Q: The target is an anti-sigma regulatory factor, a serine/threonine protein kinase from Bacillales.

Target sequence: MNNYEEELKLLVKKADDISRAMDMTDEIANKMGFIHYDRLFLRLVTEEACMNAYEYCQKTNQQGFWICWDHNHKDCLSIFIKHRGKKFAITPMNGTNRGLRGRGLHLIVNLMDYVQVQGCGEYVELVMTKCITQNLKEGIGY

Starting nanobody, numbered sequentially: QVQLVESGGGLVQVGGSLRLSCVVSGSIDNLPRIGWYRQAPGKRREMVADILFNDRTNYAGSVKGRFTISRDNAKKTSYLQMNNVKPEDTGVYYCRLRTGSSYWGQGTQVTVSS

Computed backbone of the complex, before any changes:
């Protein structure tokens, strides 16, 4: 198969790997042309999602989880976090959530364009997507 | 566990139309990005079109204005409407689902004849 898309992933097993994931997200976002403010949000979202998964994996005796980037769409970056577990609900920050995972991810819902949790057999995958902000008129081309 | 099955390929005359379908089955709930690629004999597989969760689409320049991608989330199906087909559209068309992994179908042959 031709490798016309770069598949980038990282196995997160320890806390230092989270910092590496944040740096990878920032570098990818920079190469894609996200503005500095959105890059900071993407770093923060990566940290929150990874910490949430890390804590879940420790409580459930899993040795680690995968983070994956789909950076090959023209304007949108998708980030996936995959580990064993069951689907969970994510609620807005001002909502009530008594579930194991949902409260820690409110920030992500507010900062990303798309957030979903999906099942795949015994695995669960958090899907987060942000698209480049279309603010091309006032600051450019005059 | 996740399977993609393309259908709708076949022989079509220049200027004609054809609709391809890709059904995603198995234990997966959502289609974050699903699209179509094609491979002509002796050439590399190339992107034709894809569609994201928010219905943003992307098309190869060679098919823009002639092909339309769509999806039906309830049926976990993607469609590629091919209008005004040309000889260069001949090839094997593959469906691809991108999640944290890439899933590919086995392909469906499209042959454009004059």
């Amino acid at each position: 198969m031709n490798n016309y898309e770069e598949e980038l992933k990282l196995l997160v097993k320890k806390a230092d790997d989270i910092s590496r994931a944040m740096d990878m997200t920032d570098e990818i976002a920079n190469k894609m042309g996200f503005i500095h403010y959105d890059r900071l949000f993407l770093r923060l979202v990566t940290e929150e999602a990874c910490m949430n998964a890390y804590e879940y994996c420790q409580k459930t005796n899993q040795q680690g989880f995968w983070i994956c980037w789909d950076h090959n769409h023209k304007d949108c970056l998708s980030i996936f976090i995959k580990h064993r577990g069951k689907k969970f609900a994510i609620t807005p920050m001002n909502g009530t959530n008594r579930g194991l995972r949902g409260r820690g991810l409110h920030l992500i819902v507010n900062l990303m364009d798309y957030v979903q949790v999906q099942g795949c057999g015994e695995y669960v995958e958090l899907v987060m997507t942000k698209c480049i902000t279309q603010n091309l008129k006032e600051g450019i081309g005059y | 566990q996740v399977q993609l099955v393309e259908s709708g390929g076949g022989l079509v005359q220049v200027g004609g139309s054809l609709r391809l379908s890709c059904v995603v089955s198995g234990s997966i709930d959502n289609l974050p990005r699903i699209g179509w690629y094609r491979q002509a004999p002796g050439k590399r597989r190339e992107m034709v079109a894809d569609i994201l969760f928010n219905d943003r689409t992307n098309y190869a320049g060679s098919v823009k204005g002639r092909f339309t991608i769509s999806r039906d989330n309830a049926k976990k199906t993607s469609y590629l409407q091919m209008n005004n087909v040309k000889p260069e559209d001949t090839g094997v068309y593959y469906c691809r689902l991108r999640t944290g992994s890439s899933y590919w179908g086995q392909g469906t042959q499209v042959t454009v004849s004059s």

A: All structures and binding outcomes here are computed predictions, not measurements.

Q: Does binding get worse or better with L52I/R56K in the nanobody?

A: Most likely neither, so the starting design remains the reference. In CDR2, Ile52 keeps leucine's packing against target His73 and Cys76. Lys56 still touches target Cys76 but loses Cys131, while its backbone and binder Asp50 gain hydrogen bonds to target His73. These changes may offset each other.

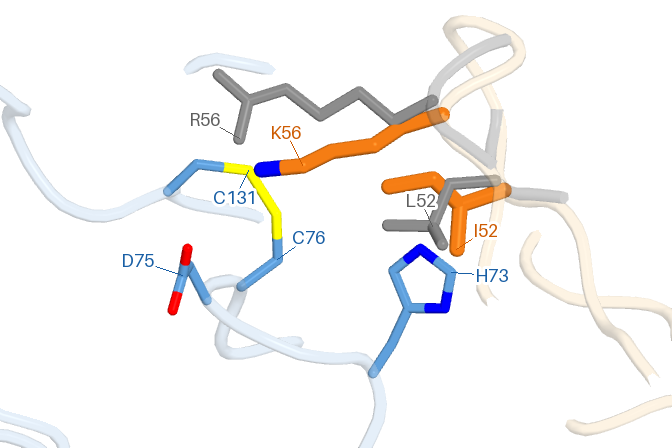
R56K and L52I near target His73, Cys76 and Cys131, with old side chains gray, new ones orange and target residues blue. Dashes in these pictures mark polar contacts in a single prediction; the discussion ignores those that don't recur across predictions.

Q: Should I expect L52T/R56W/N58Y/G100L to leave binding intact, or change it?

A: Expect a large change for the worse, with no reliable bound structure. Threonine offers less hydrophobic surface to target His73 and Cys76, and the other replacements add bulk, but their effects cannot be separated.

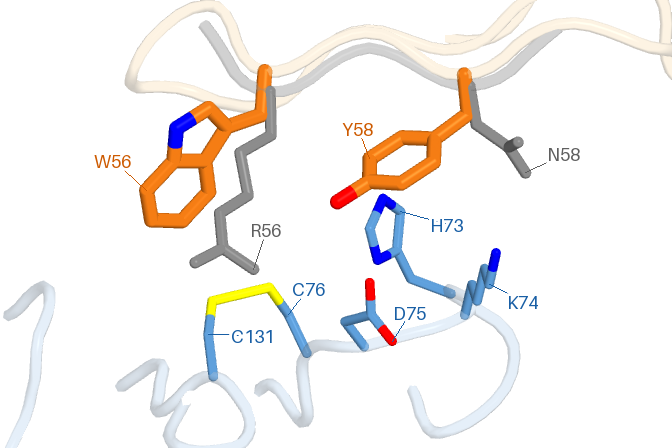
R56W and N58Y laid onto the reference pose, near target His73, Cys76 and Cys131.

Q: What is the net effect of N30Y/D50E?

A: A large predicted loss. In the reference, Asn30 of CDR1 hydrogen-bonds through its backbone to target Gln118, and Asp50 only grazes target His73. The new design cannot be placed confidently, leaving the cause unclear.

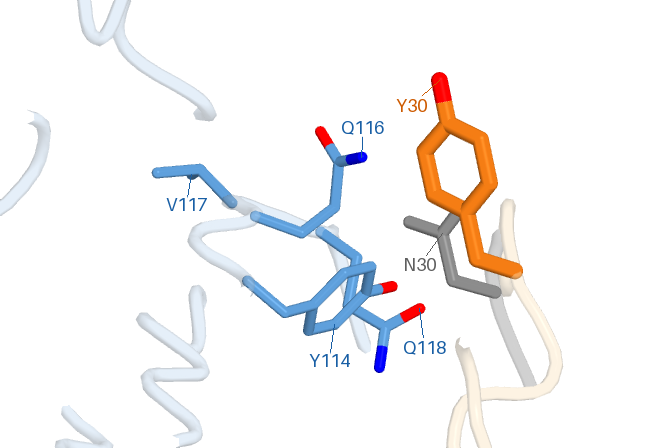
N30Y near target Tyr114, Gln116 and Gln118.

Q: With D29V/P32Q/D50L/F53Y, does the binder hold on any differently?

A: Yes, its modelled hold is far weaker, with no dependable pose. Valine cannot keep Asp29's salt bridge to target Lys87. Glutamine also brings polarity where Pro32 rests on target Phe80 and Val127, plausibly a poor match.

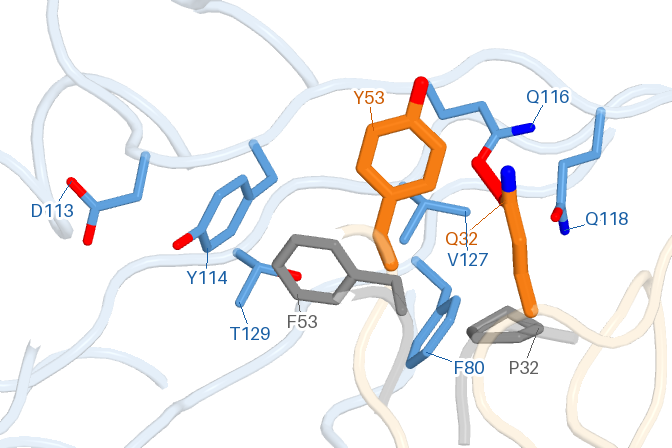
F53Y and P32Q near target Phe80, Tyr114, Val127 and Thr129.

Q: Is binding better or worse with D29N/L52F?

A: Far worse, most likely, and the binding mode is uncertain. Asparagine removes the charge facing target Lys87, while phenylalanine may crowd target His73 and Cys76, where leucine fits.

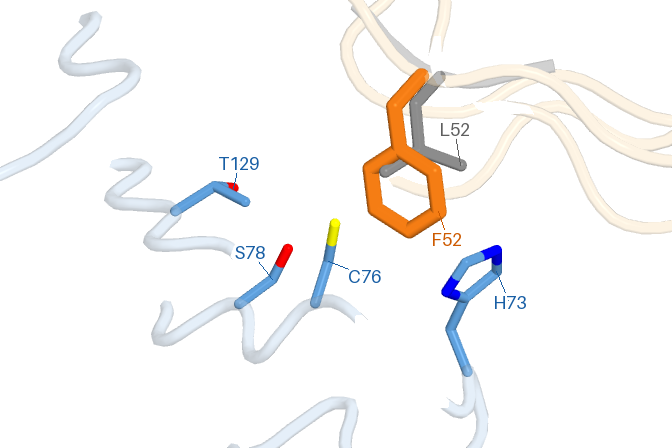
L52F near target His73 and Cys76.

Q: Would S27Q/G100V leave binding intact?

A: No, predicted binding falls sharply, and no convincing complex emerges. The reference's Ser27 hydrogen-bonds to the backbone of target Gly121, and its Gly100 backbone, in CDR3, to target Glu125. Larger side chains may disturb either arrangement.

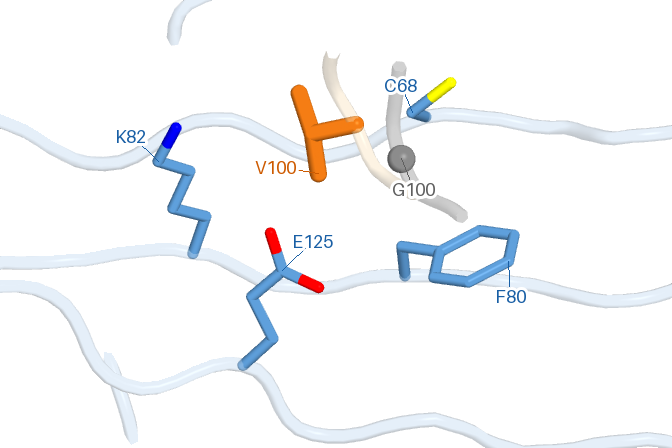
G100V near target Phe80, Lys82 and Glu125.

Q: What is the net result of I28T/D29S/F53V/T99V?

A: A large computed loss, without a trustworthy pose. Binder Ile28 and Thr99 make little contact to begin with. Serine, however, cannot form the salt bridge to target Lys87, and valine may fit target Tyr114 and Thr129 differently from Phe53.

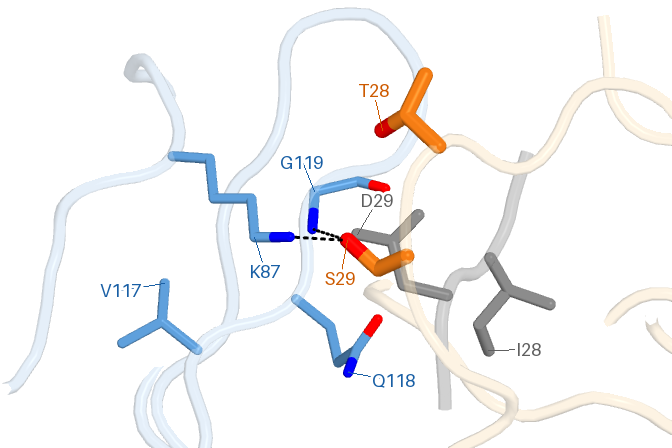
D29S and I28T near target Lys87, Gln118 and Gly119.

Q: If we swap in L52I/R98K, does the hold change?

A: Yes, it is predicted to improve, and this becomes the reference. Ile52 keeps the packing on target His73 and Cys76, and binder Asp50 again gains its bond to His73. Lys98 in CDR3 still lies against target Asp70, but loses arginine's salt bridge to it and hydrogen bond to the backbone of target Trp69. These contacts do not readily explain the gain.

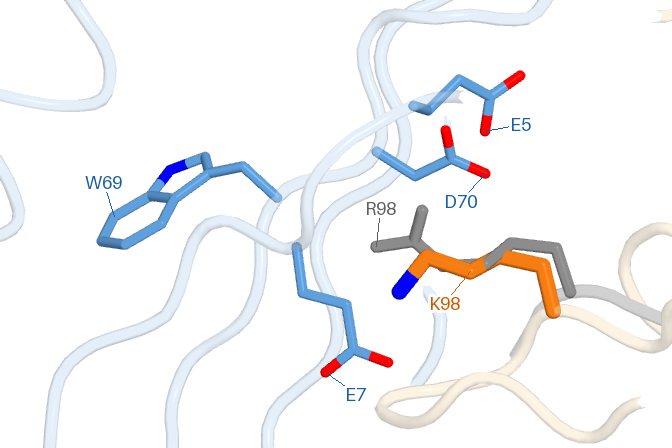
R98K near target Trp69 and Asp70.

Q: Does I28L/N30K make binding worse or better?

A: Much worse, most likely, with no settled placement. Binder Ile28 only brushes target Gly119, whereas Asn30 now hydrogen-bonds to target Gln116. A long, charged lysine may fail to preserve that bond.

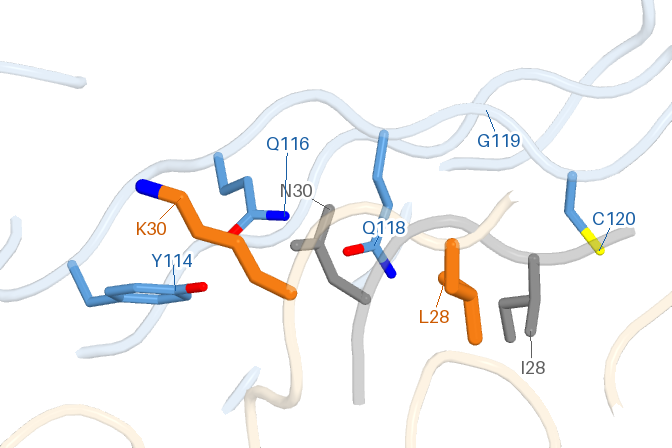
N30K and I28L near target Gln116, Gln118 and Gly119.

Q: Should I expect D50Q/I52N/S102M/Y103V to change binding?

A: Expect it to be far worse, with no reliable complex. Polar asparagine replaces the hydrophobic contact with target His73 and Cys76. The hydrogen bonds from Asp50 to target His73 and from Ser102 to target Glu7 are also at risk.

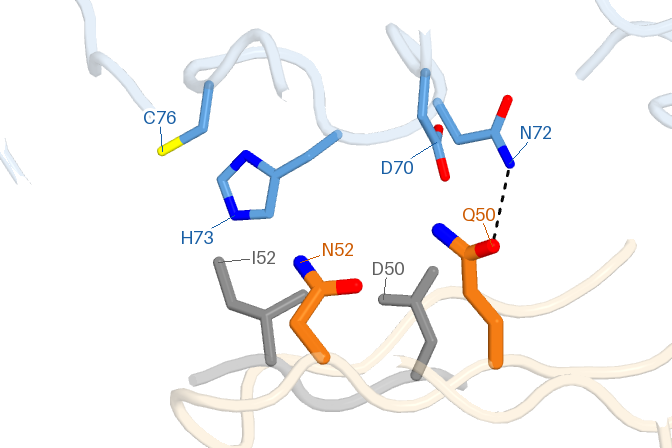
I52N and D50Q near target His73 and Cys76.

Q: What does D29E/G100D do overall?

A: It gives a predicted net loss. Glu29 preserves the salt bridge to target Lys87. Asp100 gains packing around target Phe80 and a salt bridge to Lys82, but sits near the negative Glu125, and binder Ser101 loses its hydrogen bond to target Lys82. Those costs may outweigh the gains.

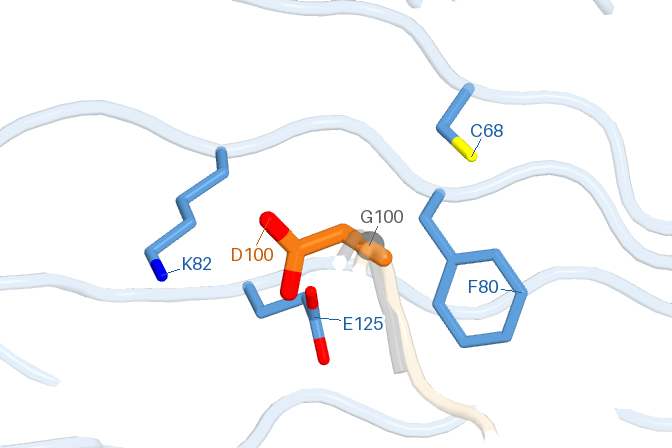
G100D near target Phe80, Lys82 and Glu125.

Q: Does the binder hold on differently with S27V/G100Q?

A: Yes, far more weakly in the prediction, which finds no clear pose. Binder Ser27 makes little contact in this reference. Glutamine might disrupt Gly100's backbone bond to target Glu125, though neither replacement is tested alone.

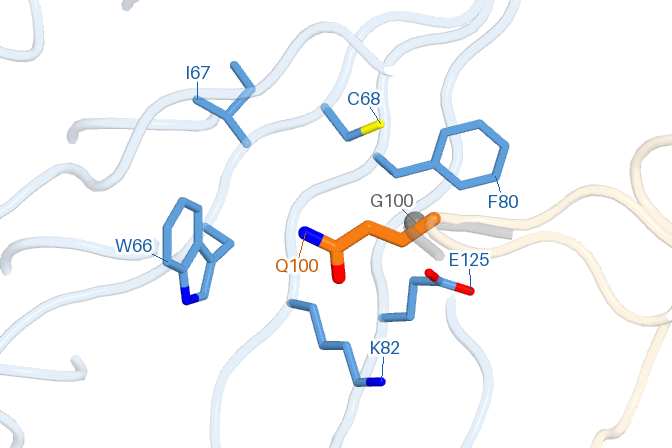
G100Q near target Phe80, Lys82 and Glu125.

Q: Is binding worse or better with N58I/S102N?

A: Far worse, most likely, with the bound arrangement unresolved. Binder Asn58 only skims target His73 and Lys74. Asparagine may not reproduce Ser102's hydrogen bond to target Glu7, but the contacts hardly explain so large a drop.

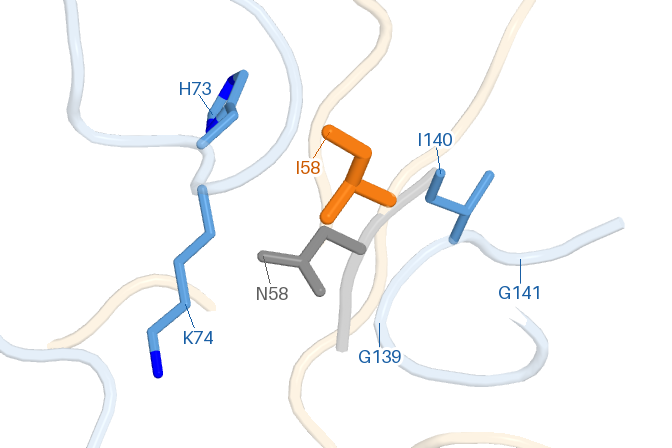
N58I near target His73 and Lys74.

Q: Will F53P/N58S/G100A/S101D leave binding intact, or change it?

A: It is expected to change for the better, making this the reference. Ala100 keeps the backbone bond to target Glu125 and adds packing there and on Phe80 and Lys82. Asp101 turns serine's hydrogen bond with target Lys82 into a salt bridge, despite nearby Glu125, and binder Arg96 pairs with target Glu7. Pro53 keeps contact with target Tyr114 but loses Thr129, while Ser58 stays peripheral. The CDR3 contacts plausibly help, though no replacement is isolated.

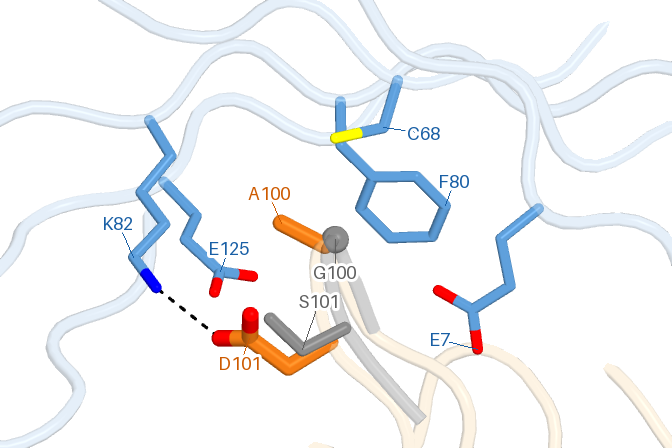
G100A and S101D near target Phe80, Lys82 and Glu125.

Q: What is the net effect of R33I/S102E?

A: A predicted gain, so both replacements carry forward. Ile33 in CDR1 trades arginine's salt bridge with target Asp70 and contact with His73 for packing on Asp70 and Phe80, whose ring may suit a hydrophobic neighbour. Glu102 gives up serine's bond to target Glu7 and instead hydrogen-bonds to and rests against target Tyr4. CDR1 also gains backbone bonds to target Gln118 and Gly119. Together these apparently outweigh placing like charge near target Glu7 and losing its salt bridge with binder Arg96.

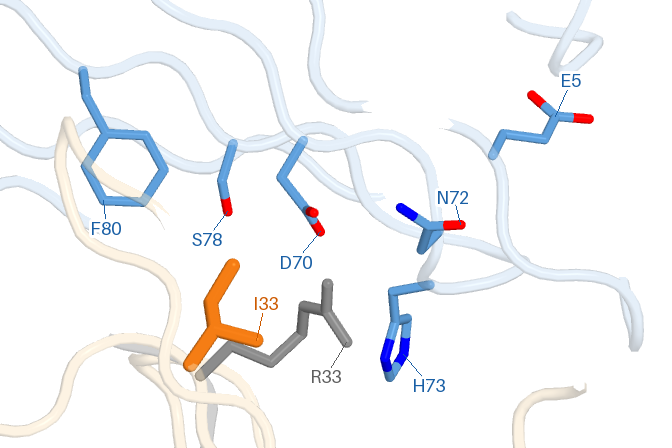
R33I near target Asp70, His73 and Phe80.

Q: If we swap in D29I/N30Y/D50G/A100F, is the hold any different?

A: Yes, the modelled hold weakens, so the reference stays. Phe100 reaches further than alanine, to target Trp66, Ile67 and Cys68, and Tyr30 adds packing on target Gln118. But Ile29 loses the bonds to target Lys87 and Gly119, and Gly50 abandons target His73. Extra packing apparently fails to compensate.

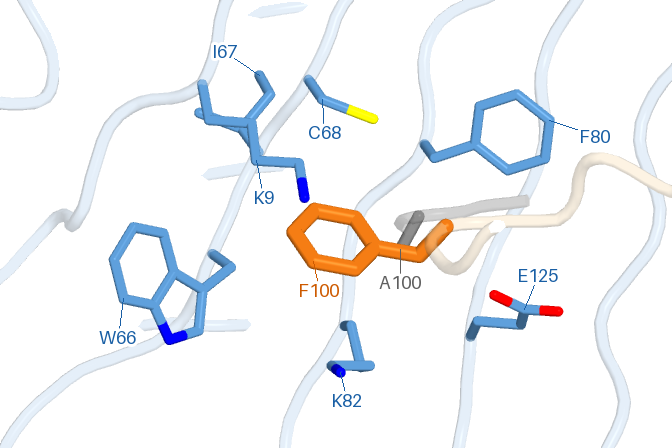
A100F near target Trp66, Cys68, Phe80 and Lys82.

Q: Which design is best overall?

A: The one carrying R33I/L52I/F53P/N58S/R98K/G100A/S101D/S102E. It is predicted to bind far better than the start, with a confidently modelled interface.

Final sequence: QVQLVESGGGLVQVGGSLRLSCVVSGSIDNLPIIGWYRQAPGKRREMVADIIPNDRTSYAGSVKGRFTISRDNAKKTSYLQMNNVKPEDTGVYYCRLKTADEYWGQGTQVTVSS

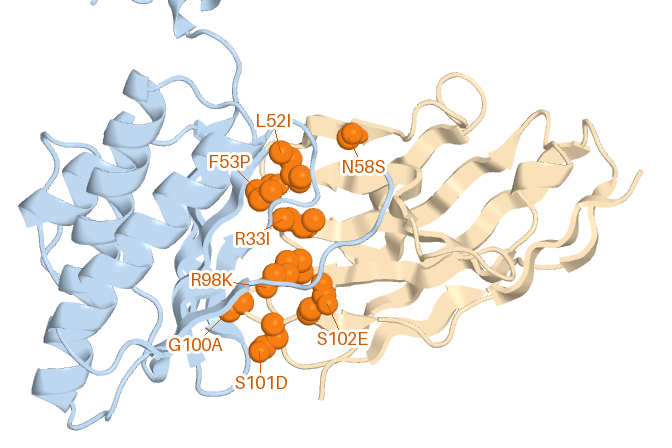
The final complex, with the target pale blue, the binder pale orange and side chains that differ from the start as orange spheres.

Q: What does this target want from a binder?

A: In CDR1, the predictions favor aspartate at 29 facing target Lys87, Asn30 beside target Gln116, and backbone bonds along target Gln118 to Gly121. Nonpolar Pro32 and Ile33 cover the patch around target Phe80. In CDR2, they favor Asp50 bonding to target His73 and an aliphatic residue at 52 against target Cys76, while proline at 53 suffices against target Tyr114.

In CDR3, they favor Lys98 near target Glu7 and Asp70, a small Ala100 with its backbone bonded to target Glu125, Asp101 paired with target Lys82, and Glu102 against target Tyr4. The binder's framework Tyr37 and Trp104 also pack around that tyrosine.

Designs that replace Asp29, Asn30 or Asp50, put polar or aromatic residues at 52, or go larger than alanine at 100 all fare worse in the predictions. Because replacements always come in groups, these are patterns to avoid rather than proven individual effects.